User: The target is phosphoenolpyruvate--glycerone phosphotransferase from Salinicoccus.

Target sequence: MADILIISHSSKIAEGTKALVEQMAKDVTIHASGGVDGEIGTNIDQISEMLGSTGDDTICFYDIGSSLMNLEMAVEMYDGPHSVHISKAPLVEGSFLAGVESSVGTGTEDILEKLDEMKK

Starting antibody Fv, numbered sequentially along each chain: VH: QVQLQQSGAELMKPGASVKISCKATGYNLGWFKNEWVKQRPGHGLEWIGEILAVLEVINYNEKFKGKATFTADTSSNTAYMQLSSLTSEDSAVYYCARLEVNKLGVLGYWGQGTSVTVSS VL: DIKMTQSPSSMYASLGERVTITCKASQDIEDRLSWFQQKPGKSPKTLIYRASELMDGVPSRFSGSGSGQDYSLTISSLEYEDMGIYYCLQSVRMPHTFGSGTKLEIK

Co-folded model of the target and the binder:
């Protein structure tokens, strides 16, 4: 069952998106990362720590393009046993779809295909 | 309390179209996958496809593309399946069902079925 | 498409008898298998999900087992109310596909 990682410059956006997806996908592990010391920003160390604690293949979502840089670096540094994928689907809609799909047992490859059909 | 109520039996002529409704009670239909299943005597059960209405995500079994069309009206909490260009092979009982989230894709709630008979 | 081969297609059994129905998938379905019971004139009812997990309200005489490609539904002691048609379903890949069904009749 694929894990979900939600990255935003805002901790409120990241945690709020996680909370929304959790309403439908309670069996799916969802990680949320956002903000730096209560301010807007992203934290590559926090992202890397979350990737290191994943229990399965992980699909990552981001909101603003500058969040992507830190996410890409963390994914590149990831040396664990699972696959890690960055989706370009919209943060809220994409993570919600991925959560529902993962929760109903859809495999990671099929989820990624569906996410690729969700254009911004 | 969760219920799916389908429209009544239909007697149709070849070449016509029919629209089957599936009204949900006790939950918000658009936030769950609604599944459609065909049952012909002696041919068992066939998965037609599914709709996740709030994201406008629809998946068809390739066998039924062009035959079946899914829509939903979230304001009336109702899903629809239209069958086009009816033939005797479309004579069947059609079910809608809700895919249960958090149970790896179990069909936990079924409608009562809609019988469609296509006369020769 | 993943093909589900279900056996037997029909059977007669006595009250109290142990009944086993099998489904074989054409590839590994990762335990994403459900079992359904359909009584005459009724819609299907899900009995088992995730290969071995009982739905709420399903009697404990029903059990599911198997992994990979090979799965079984067992009724430990057949009761009159268990008459009907049983189906398996894989939900790991689209299109989702059903077994052909097993009609269970009581002598």
């Amino acid at each position: 069952m694929a894990d979900i990682l939600i990255i935003s410059h805002s901790s409120k956006i990241a945690e709020g998106t996680k909370a929304l997806v959790e309403q439908m996908a309670k069996d799916v592990t969802i990680h949320a990362s956002g903000g730096v010391d209560g301010e807007i920003g992203t934290n590559i160390d926090q992202i890397s720590e979350m990737l290191g604690s994943t229990g399965d293949d992980t699909i990552c979502f981001y909101d603003i393009g500058s969040s992507l840089m830190n996410l890409e670096m963390a994914v590149e540094m990831y040396d664990g046993p699972h696959s890690v994928h960055i989706s370009k689907a919209p943060l809220v809609e994409g993570s919600f779809l991925a959560g529902v799909e993962s929760s109903v047992g859809t495999g990671t490859e099929d989820i990624l295909e569906k996410l690729d059909e969700m254009k911004k | 309390q969760v219920q799916l109520q389908q429209s009544g039996a239909e007697l149709m002529k070849p070449g016509a179209s029919v629209k089957i409704s599936c009204k949900a009670t006790g939950y918000n239909l658009g936030w769950f996958k609604n599944e459609w299943v065909k049952q012909r005597p002696g041919h068992g059960l066939e998965w037609i496809g599914e709709i996740l209405a709030v994201l406008e995500v629809i998946n068809y079994n390739e066998k039924f593309k062009g035959k079946a069309t899914f829509t939903a009206d979230t304001s009336s909490n109702t899903a629809y399946m239209q069958l086009s260009s009816l033939t005797s092979e479309d004579s069947a009982v059609y079910y809608c069902a809700r895919l249960e989230v958090n149970k790896l894709g179990v069909l936990g709630y079924w409608g009562q079925g809609t019988s469609v008979t296509v006369s020769s | 498409d993943i093909k589900m081969t279900q056996s037997p297609s029909s059977m007669y059994a006595s009250l109290g008898e142990r009944v086993t129905i099998t489904c074989k998938a054409s590839q590994d379905i990762e335990d994403r298998l459900s079992w359904f019971q359909q009584k005459p004139g009724k819609s299907p009812k899900t009995l088992i999900y995730r290969a071995s997990e009982l739905m709420d309200g399903v009697p404990s005489r029903f059990s599911g087992s198997g992994s990979g490609q090979d799965y079984s539904l067992t009724i430990s002691s057949l009761e009159y109310e268990d008459m009907g048609i049983y189906y398996c379903l894989q939900s790991v890949r689209m299109p989702h596909t059903f077994g052909s069904g097993t009609k269970l009749e009581i002598k």

Advisor: All structures and binding outcomes here are computed, not measured.

User: The first mutant combines heavy-chain L99F and light-chain R93S. Leu99 rests against target Val104, and Arg93 forms a salt bridge with target Asp110. Is the pair favourable for binding?

Advisor: No, it is predicted to be strongly unfavourable. No reliable binding pose emerges, so contacts cannot explain the loss, and neither mutation can be blamed alone. The starting antibody remains the working design.

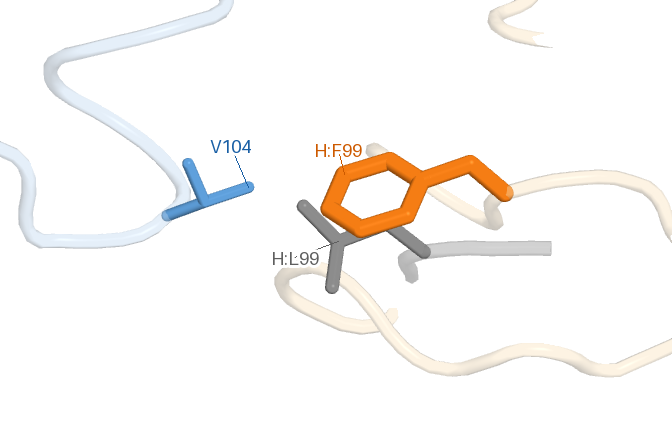
Heavy-chain L99F beside target Val104, with the old side chain gray, the new one orange and the target blue. Each close-up shows one of several predicted models, with close polar atoms joined by dashes; a bond that most other predictions lack is treated as absent in the text.

User: Light-chain Arg50, in CDR-L2, only grazes target Asp27. Is R50Q worth synthesizing for tighter binding?

Advisor: Probably not; predicted binding looks about the same, so Arg50 stays. Glutamine makes no lasting target contact, suggesting that this peripheral position contributes little.

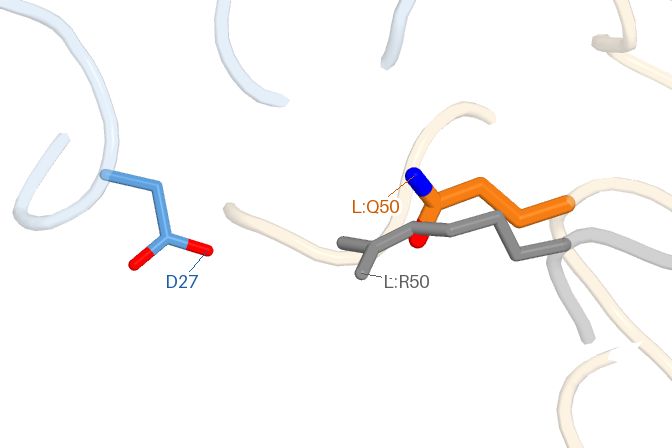
Light-chain R50Q with target Asp27.

User: Heavy-chain Phe32, in CDR-H1, lies against target Met24. What is the expected effect of F32L?

Advisor: It is expected to have essentially no effect and is not kept. Leucine also contacts Met24, so a hydrophobic side chain seems sufficient without an aromatic ring.

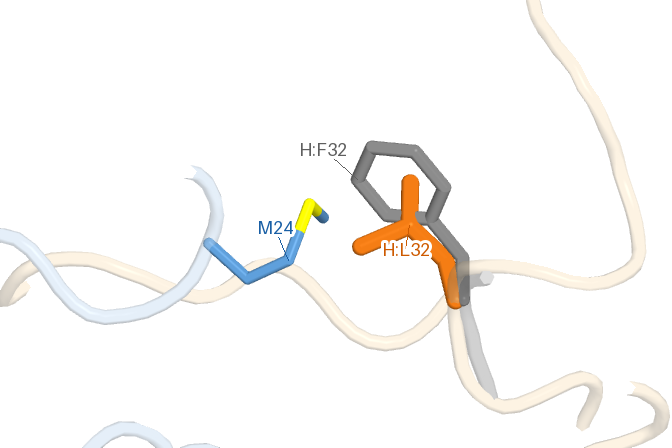
Heavy-chain F32L with target Met24.

User: Heavy-chain Lys33 forms a salt bridge with target Glu101. Should I expect K33A to leave binding intact, or change it?

Advisor: Expect a change, much for the worse. The model finds no dependable pose. Alanine has neither the charge nor the reach to pair with Glu101, so that bridge may be an anchor. Lys33 stays.

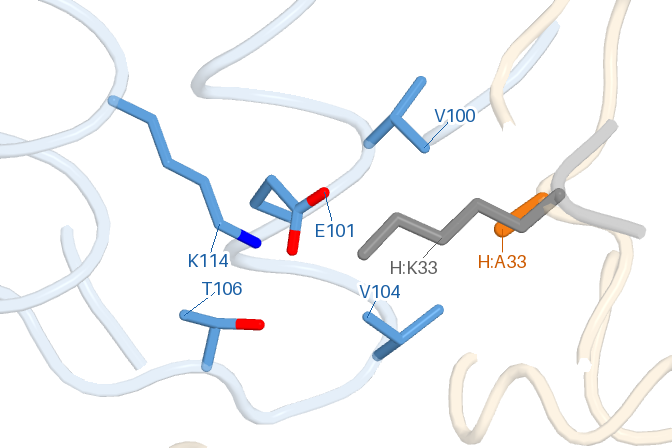
Heavy-chain K33A with target Val100, Glu101, Val104, Thr106 and Lys114.

User: Light-chain Val92, in CDR-L3, brushes target Gly105, Gly107 and Asp110. Briefly: V92Y and binding?

Advisor: It improves predicted binding and joins the working design. Tyr92 packs against target Gly107, and their backbones hydrogen-bond. Glycine leaves its backbone exposed, which probably suits a broad aromatic partner.

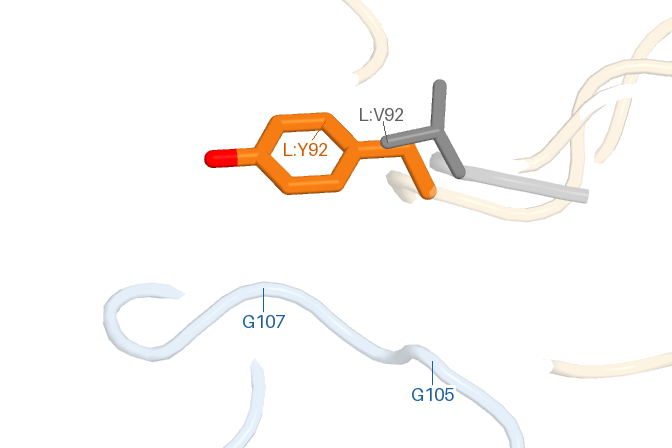
Light-chain V92Y with target Gly105 and Gly107.

User: Heavy-chain Leu104, in CDR-H3, shares a backbone hydrogen bond with target Ser103 and leans on target Gly105. Is L104S favourable?

Advisor: No, it is computed to be unfavourable, so Leu104 stays. Serine keeps the backbone bond but loses the packing, and nearby heavy-chain Asn102 loses hydrogen bonds to target Met24 and Ser103. Leucine's nonpolar bulk probably helps seat the loop.

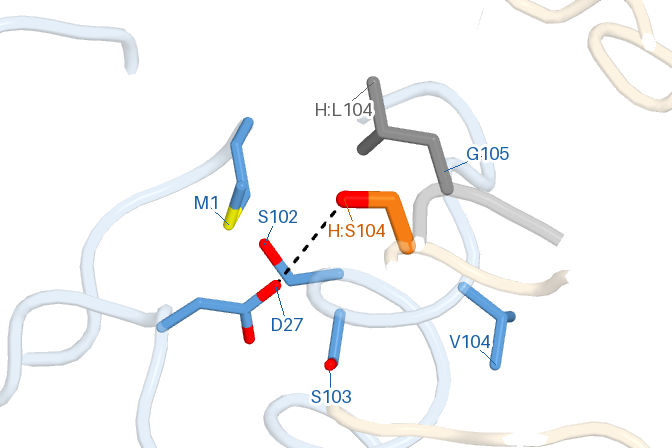
Heavy-chain L104S with target Met1, Asp27 and Ser102 through Gly105.

User: Next come heavy-chain L99R and N102G together, both in CDR-H3. Leu99 touches target Val104. Asn102 hydrogen-bonds to the target backbone at Met24, Lys26, Asp27 and Ser103, and lies against Lys26 and Asp27. Is this mutant worth synthesizing?

Advisor: Yes, likely worth it: predicted binding improves, and both mutations are carried forward. Arg99 still contacts Val104, while Gly102 only skims Asp27 and Ser103. Heavy-chain Leu104 gains contact with target Met1, but the loop loses other backbone bonds. These contacts do not readily explain the gain, and neither mutation can take sole credit.

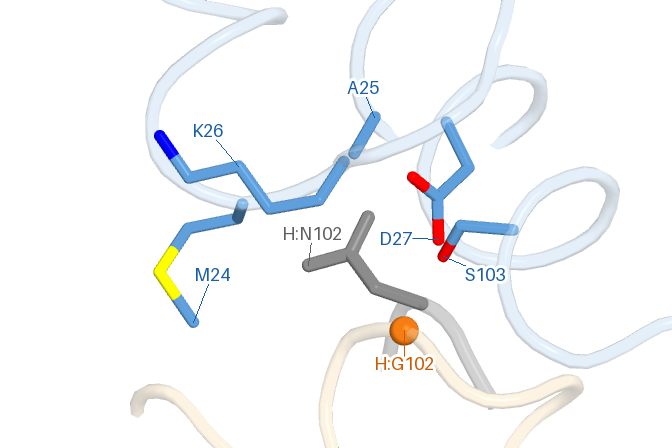
Heavy-chain N102G with target Met24 through Asp27, and Ser103.

User: Light-chain Met94, in CDR-L3, hydrogen-bonds through its backbone to target Asp110. What is the expected effect of M94T?

Advisor: It is expected to enhance binding and enters the working design. Threonine keeps that bond and adds one from its hydroxyl to Asp110, a plausible source of the gain. Target Lys114 also changes partners, leaving heavy-chain Ile58 and Asn59 for a salt bridge with heavy-chain Glu50.

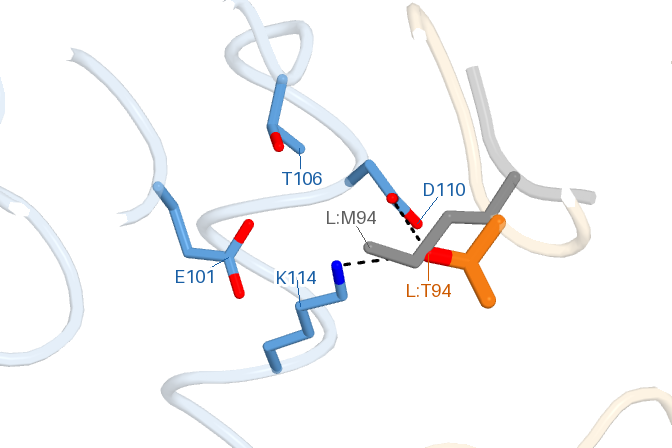
Light-chain M94T with target Glu101, Thr106, Asp110 and Lys114.

User: Consider heavy-chain G105P with light-chain R93K. The glycine, in CDR-H3, lightly touches target Ser103 and Val104. Arg93 rests on target Asp110 and forms salt bridges with it and target Glu113. Does the pair leave binding intact, or change it?

Advisor: It changes predicted binding greatly for the worse and is dropped. Pro105 presses against Val104, while Lys93 touches Asp110 without either bridge. Heavy-chain Leu104 loses its packing with target Met1 and Gly105. This mutant alone cannot show which mutation is responsible.

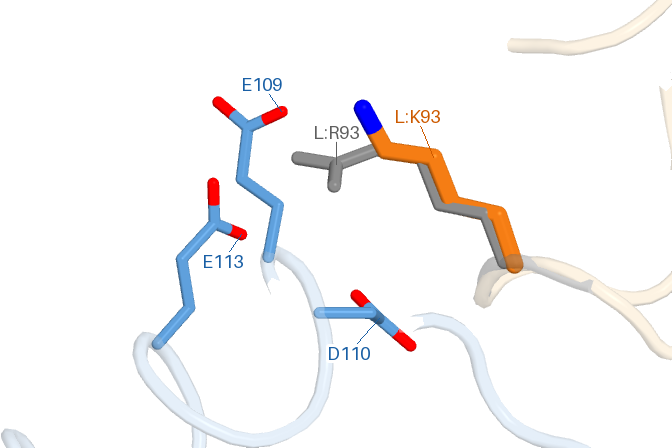
Light-chain R93K with target Glu109, Asp110 and Glu113.

User: Take just that glycine, beside target Ser103 and Val104. Briefly: heavy-chain G105P and binding?

Advisor: It severely impairs modelled binding, so glycine stays. Proline gains contact with Val104, but heavy-chain Leu104 again loses its packing. The loop may need glycine's small size or backbone freedom.

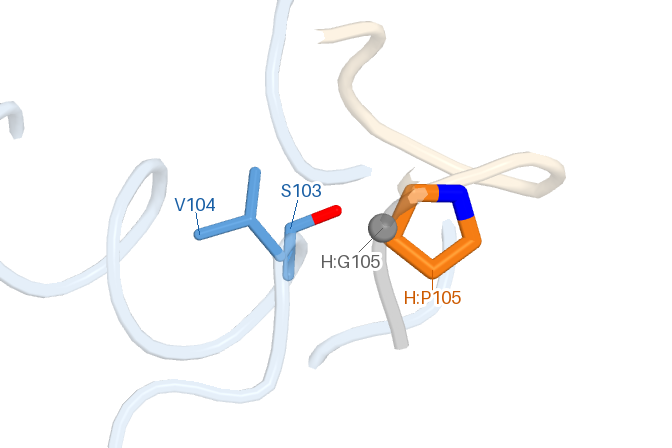
Heavy-chain G105P with target Ser103 and Val104.

User: And is light-chain R93K alone favourable, replacing the arginine that bridges target Asp110 and Glu113?

Advisor: It is predicted to be neutral, so Arg93 stays. Lysine keeps the Asp110 packing without the salt bridges, which therefore seem dispensable, at least with a positive residue here. That points to proline as the double mutant's problem.

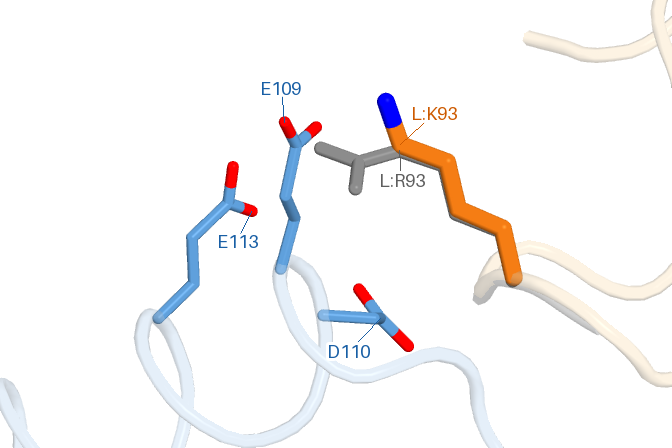
Light-chain R93K beside target Glu109, Asp110 and Glu113.

User: Light-chain Arg32, in CDR-L1, lies against target Gly105 and hydrogen-bonds to its backbone. Is R32Q worth synthesizing?

Advisor: No, it is predicted to bind far worse and is set aside. Glutamine keeps the packing but loses the hydrogen bond, perhaps for lack of reach. Heavy-chain Leu104 also loses contact with that target glycine.

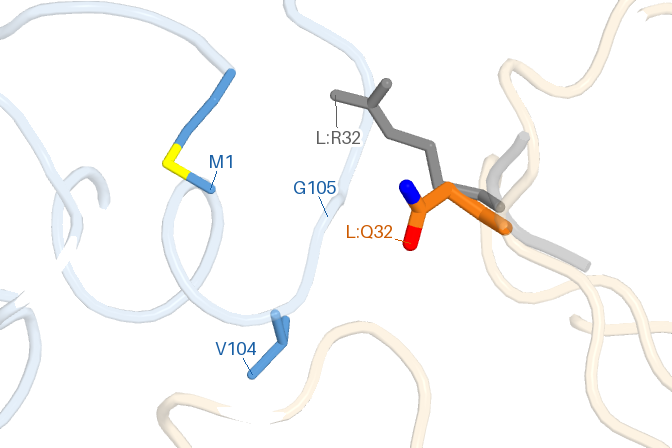
Light-chain R32Q with target Met1, Val104 and Gly105.

User: Heavy-chain Glu50, in CDR-H2, pairs with target Lys114 but sits near the like-charged target Glu101. What is the expected effect of E50Y?

Advisor: It is expected to diminish binding sharply, so Glu50 stays. Tyrosine hydrogen-bonds to Glu101 and rests against Lys114. Removing the repulsion apparently cannot make up for losing the salt bridge, and the ring's bulk may also matter.

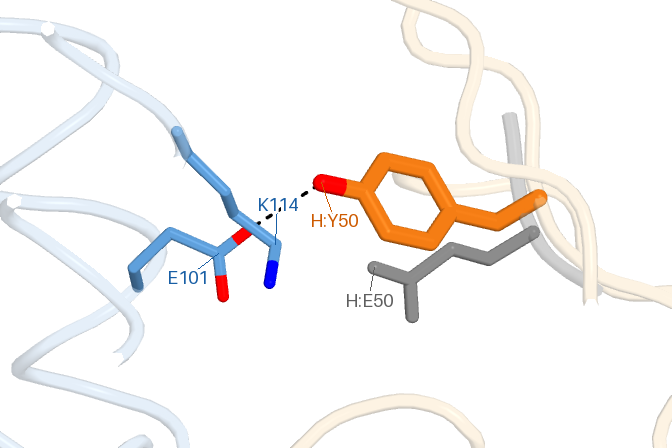
Heavy-chain E50Y with target Glu101 and Lys114.

User: Returning to light-chain Arg32 and its hold on target Gly105, should I expect R32M to leave binding intact?

Advisor: No, expect a large change for the worse, so arginine remains. Methionine preserves the packing but cannot donate the hydrogen bond, and heavy-chain Leu104 again loses that glycine. Polar and nonpolar replacements fare alike, suggesting that arginine's long, charged hydrogen-bond donor is what counts.

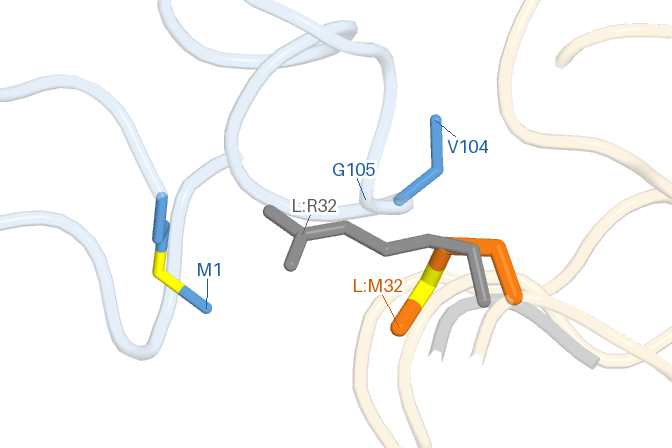
Light-chain R32M with target Met1, Val104 and Gly105.

User: Heavy-chain Gly105 makes only glancing contact with target Ser103 and Val104. Briefly: G105F and binding?

Advisor: It greatly impairs predicted binding and is discarded. Phenylalanine merely brushes target Ser103, Val104 and Gly105, so contacts explain little. As with proline, the loop may not accommodate the loss of glycine.

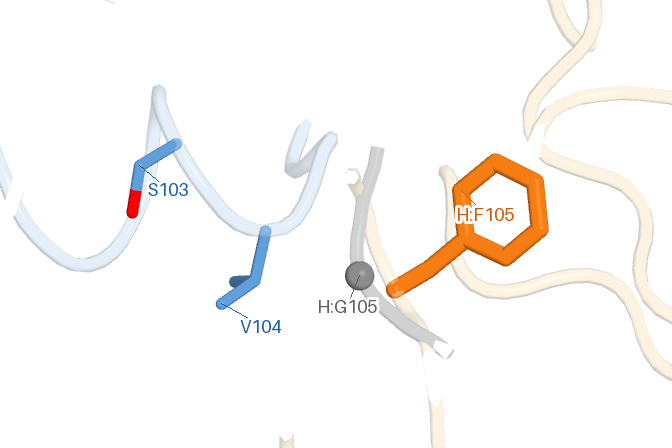
Heavy-chain G105F with target Ser103 and Val104.

User: Light-chain Tyr92 sits against target Gly107, with a hydrogen bond between their backbones. Is Y92D favourable?

Advisor: No, it is computed to be highly unfavourable, so Tyr92 stays. Aspartate loses both interactions and only grazes target Gly105, while light-chain Arg93 lets go of target Asp110. A short, negative side chain probably suits this acidic neighbourhood poorly.

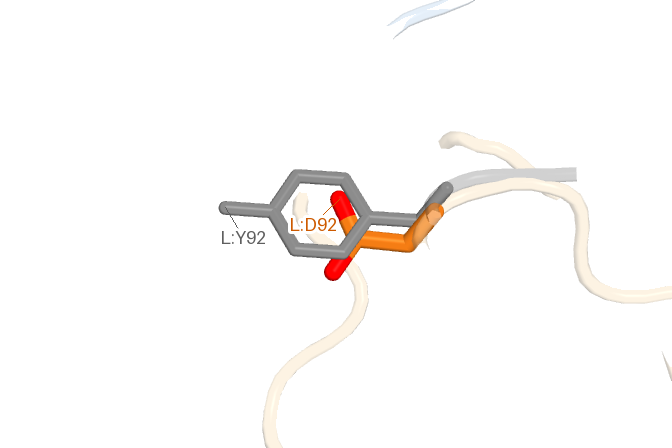
Light-chain Y92D, with the old binder laid onto the new pose and no target residue close enough to draw.

User: Which design is best overall?

Advisor: The working design, carrying heavy-chain L99R and N102G with light-chain V92Y and M94T, is predicted to bind far better than the start, with a confidently modelled interface.

Its sequence: VH: QVQLQQSGAELMKPGASVKISCKATGYNLGWFKNEWVKQRPGHGLEWIGEILAVLEVINYNEKFKGKATFTADTSSNTAYMQLSSLTSEDSAVYYCARREVGKLGVLGYWGQGTSVTVSS VL: DIKMTQSPSSMYASLGERVTITCKASQDIEDRLSWFQQKPGKSPKTLIYRASELMDGVPSRFSGSGSGQDYSLTISSLEYEDMGIYYCLQSYRTPHTFGSGTKLEIK

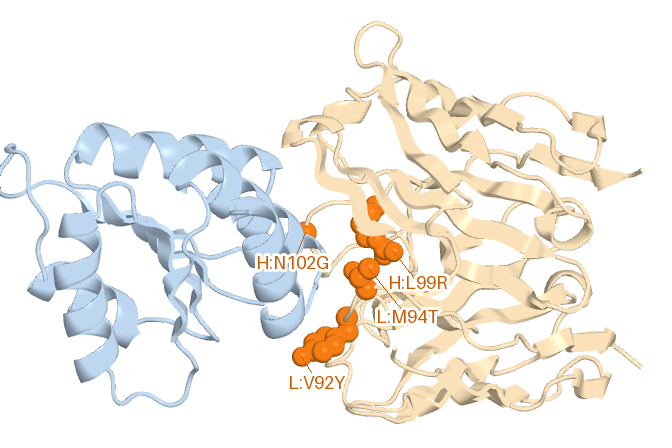
The final complex, with the target pale blue, the binder pale orange and side chains that differ from the start as orange spheres.

User: What does this target want from a binder?

Advisor: The predictions favour a close fit around the target's Ser103 to Gly107 stretch: light-chain Arg32 as a hydrogen-bond donor, aromatic light-chain Tyr92, and hydrophobic heavy-chain Leu104 followed by glycine. Heavy-chain Arg99 and Gly102 are supported only as a pair.

They also favour complementary polar partners: heavy-chain Lys33 for target Glu101, heavy-chain Glu50 for target Lys114, and the hydroxyl of light-chain Thr94 for target Asp110. Hydrophobic heavy-chain residues 31, 32, 52, 55, 57 and 101 cover target Met24, Phe96, Leu97 and Val100, though only position 32 is varied here, and it accepts leucine. Light-chain positions 50 and 93 tolerate glutamine and lysine, respectively.

In the heavy chain, the predictions argue against removing the charge at 33 or 50, shrinking Leu104 to serine, or putting a rigid or bulky residue at 105. In the light chain, they argue against an uncharged residue at 32 or an acidic one at 92.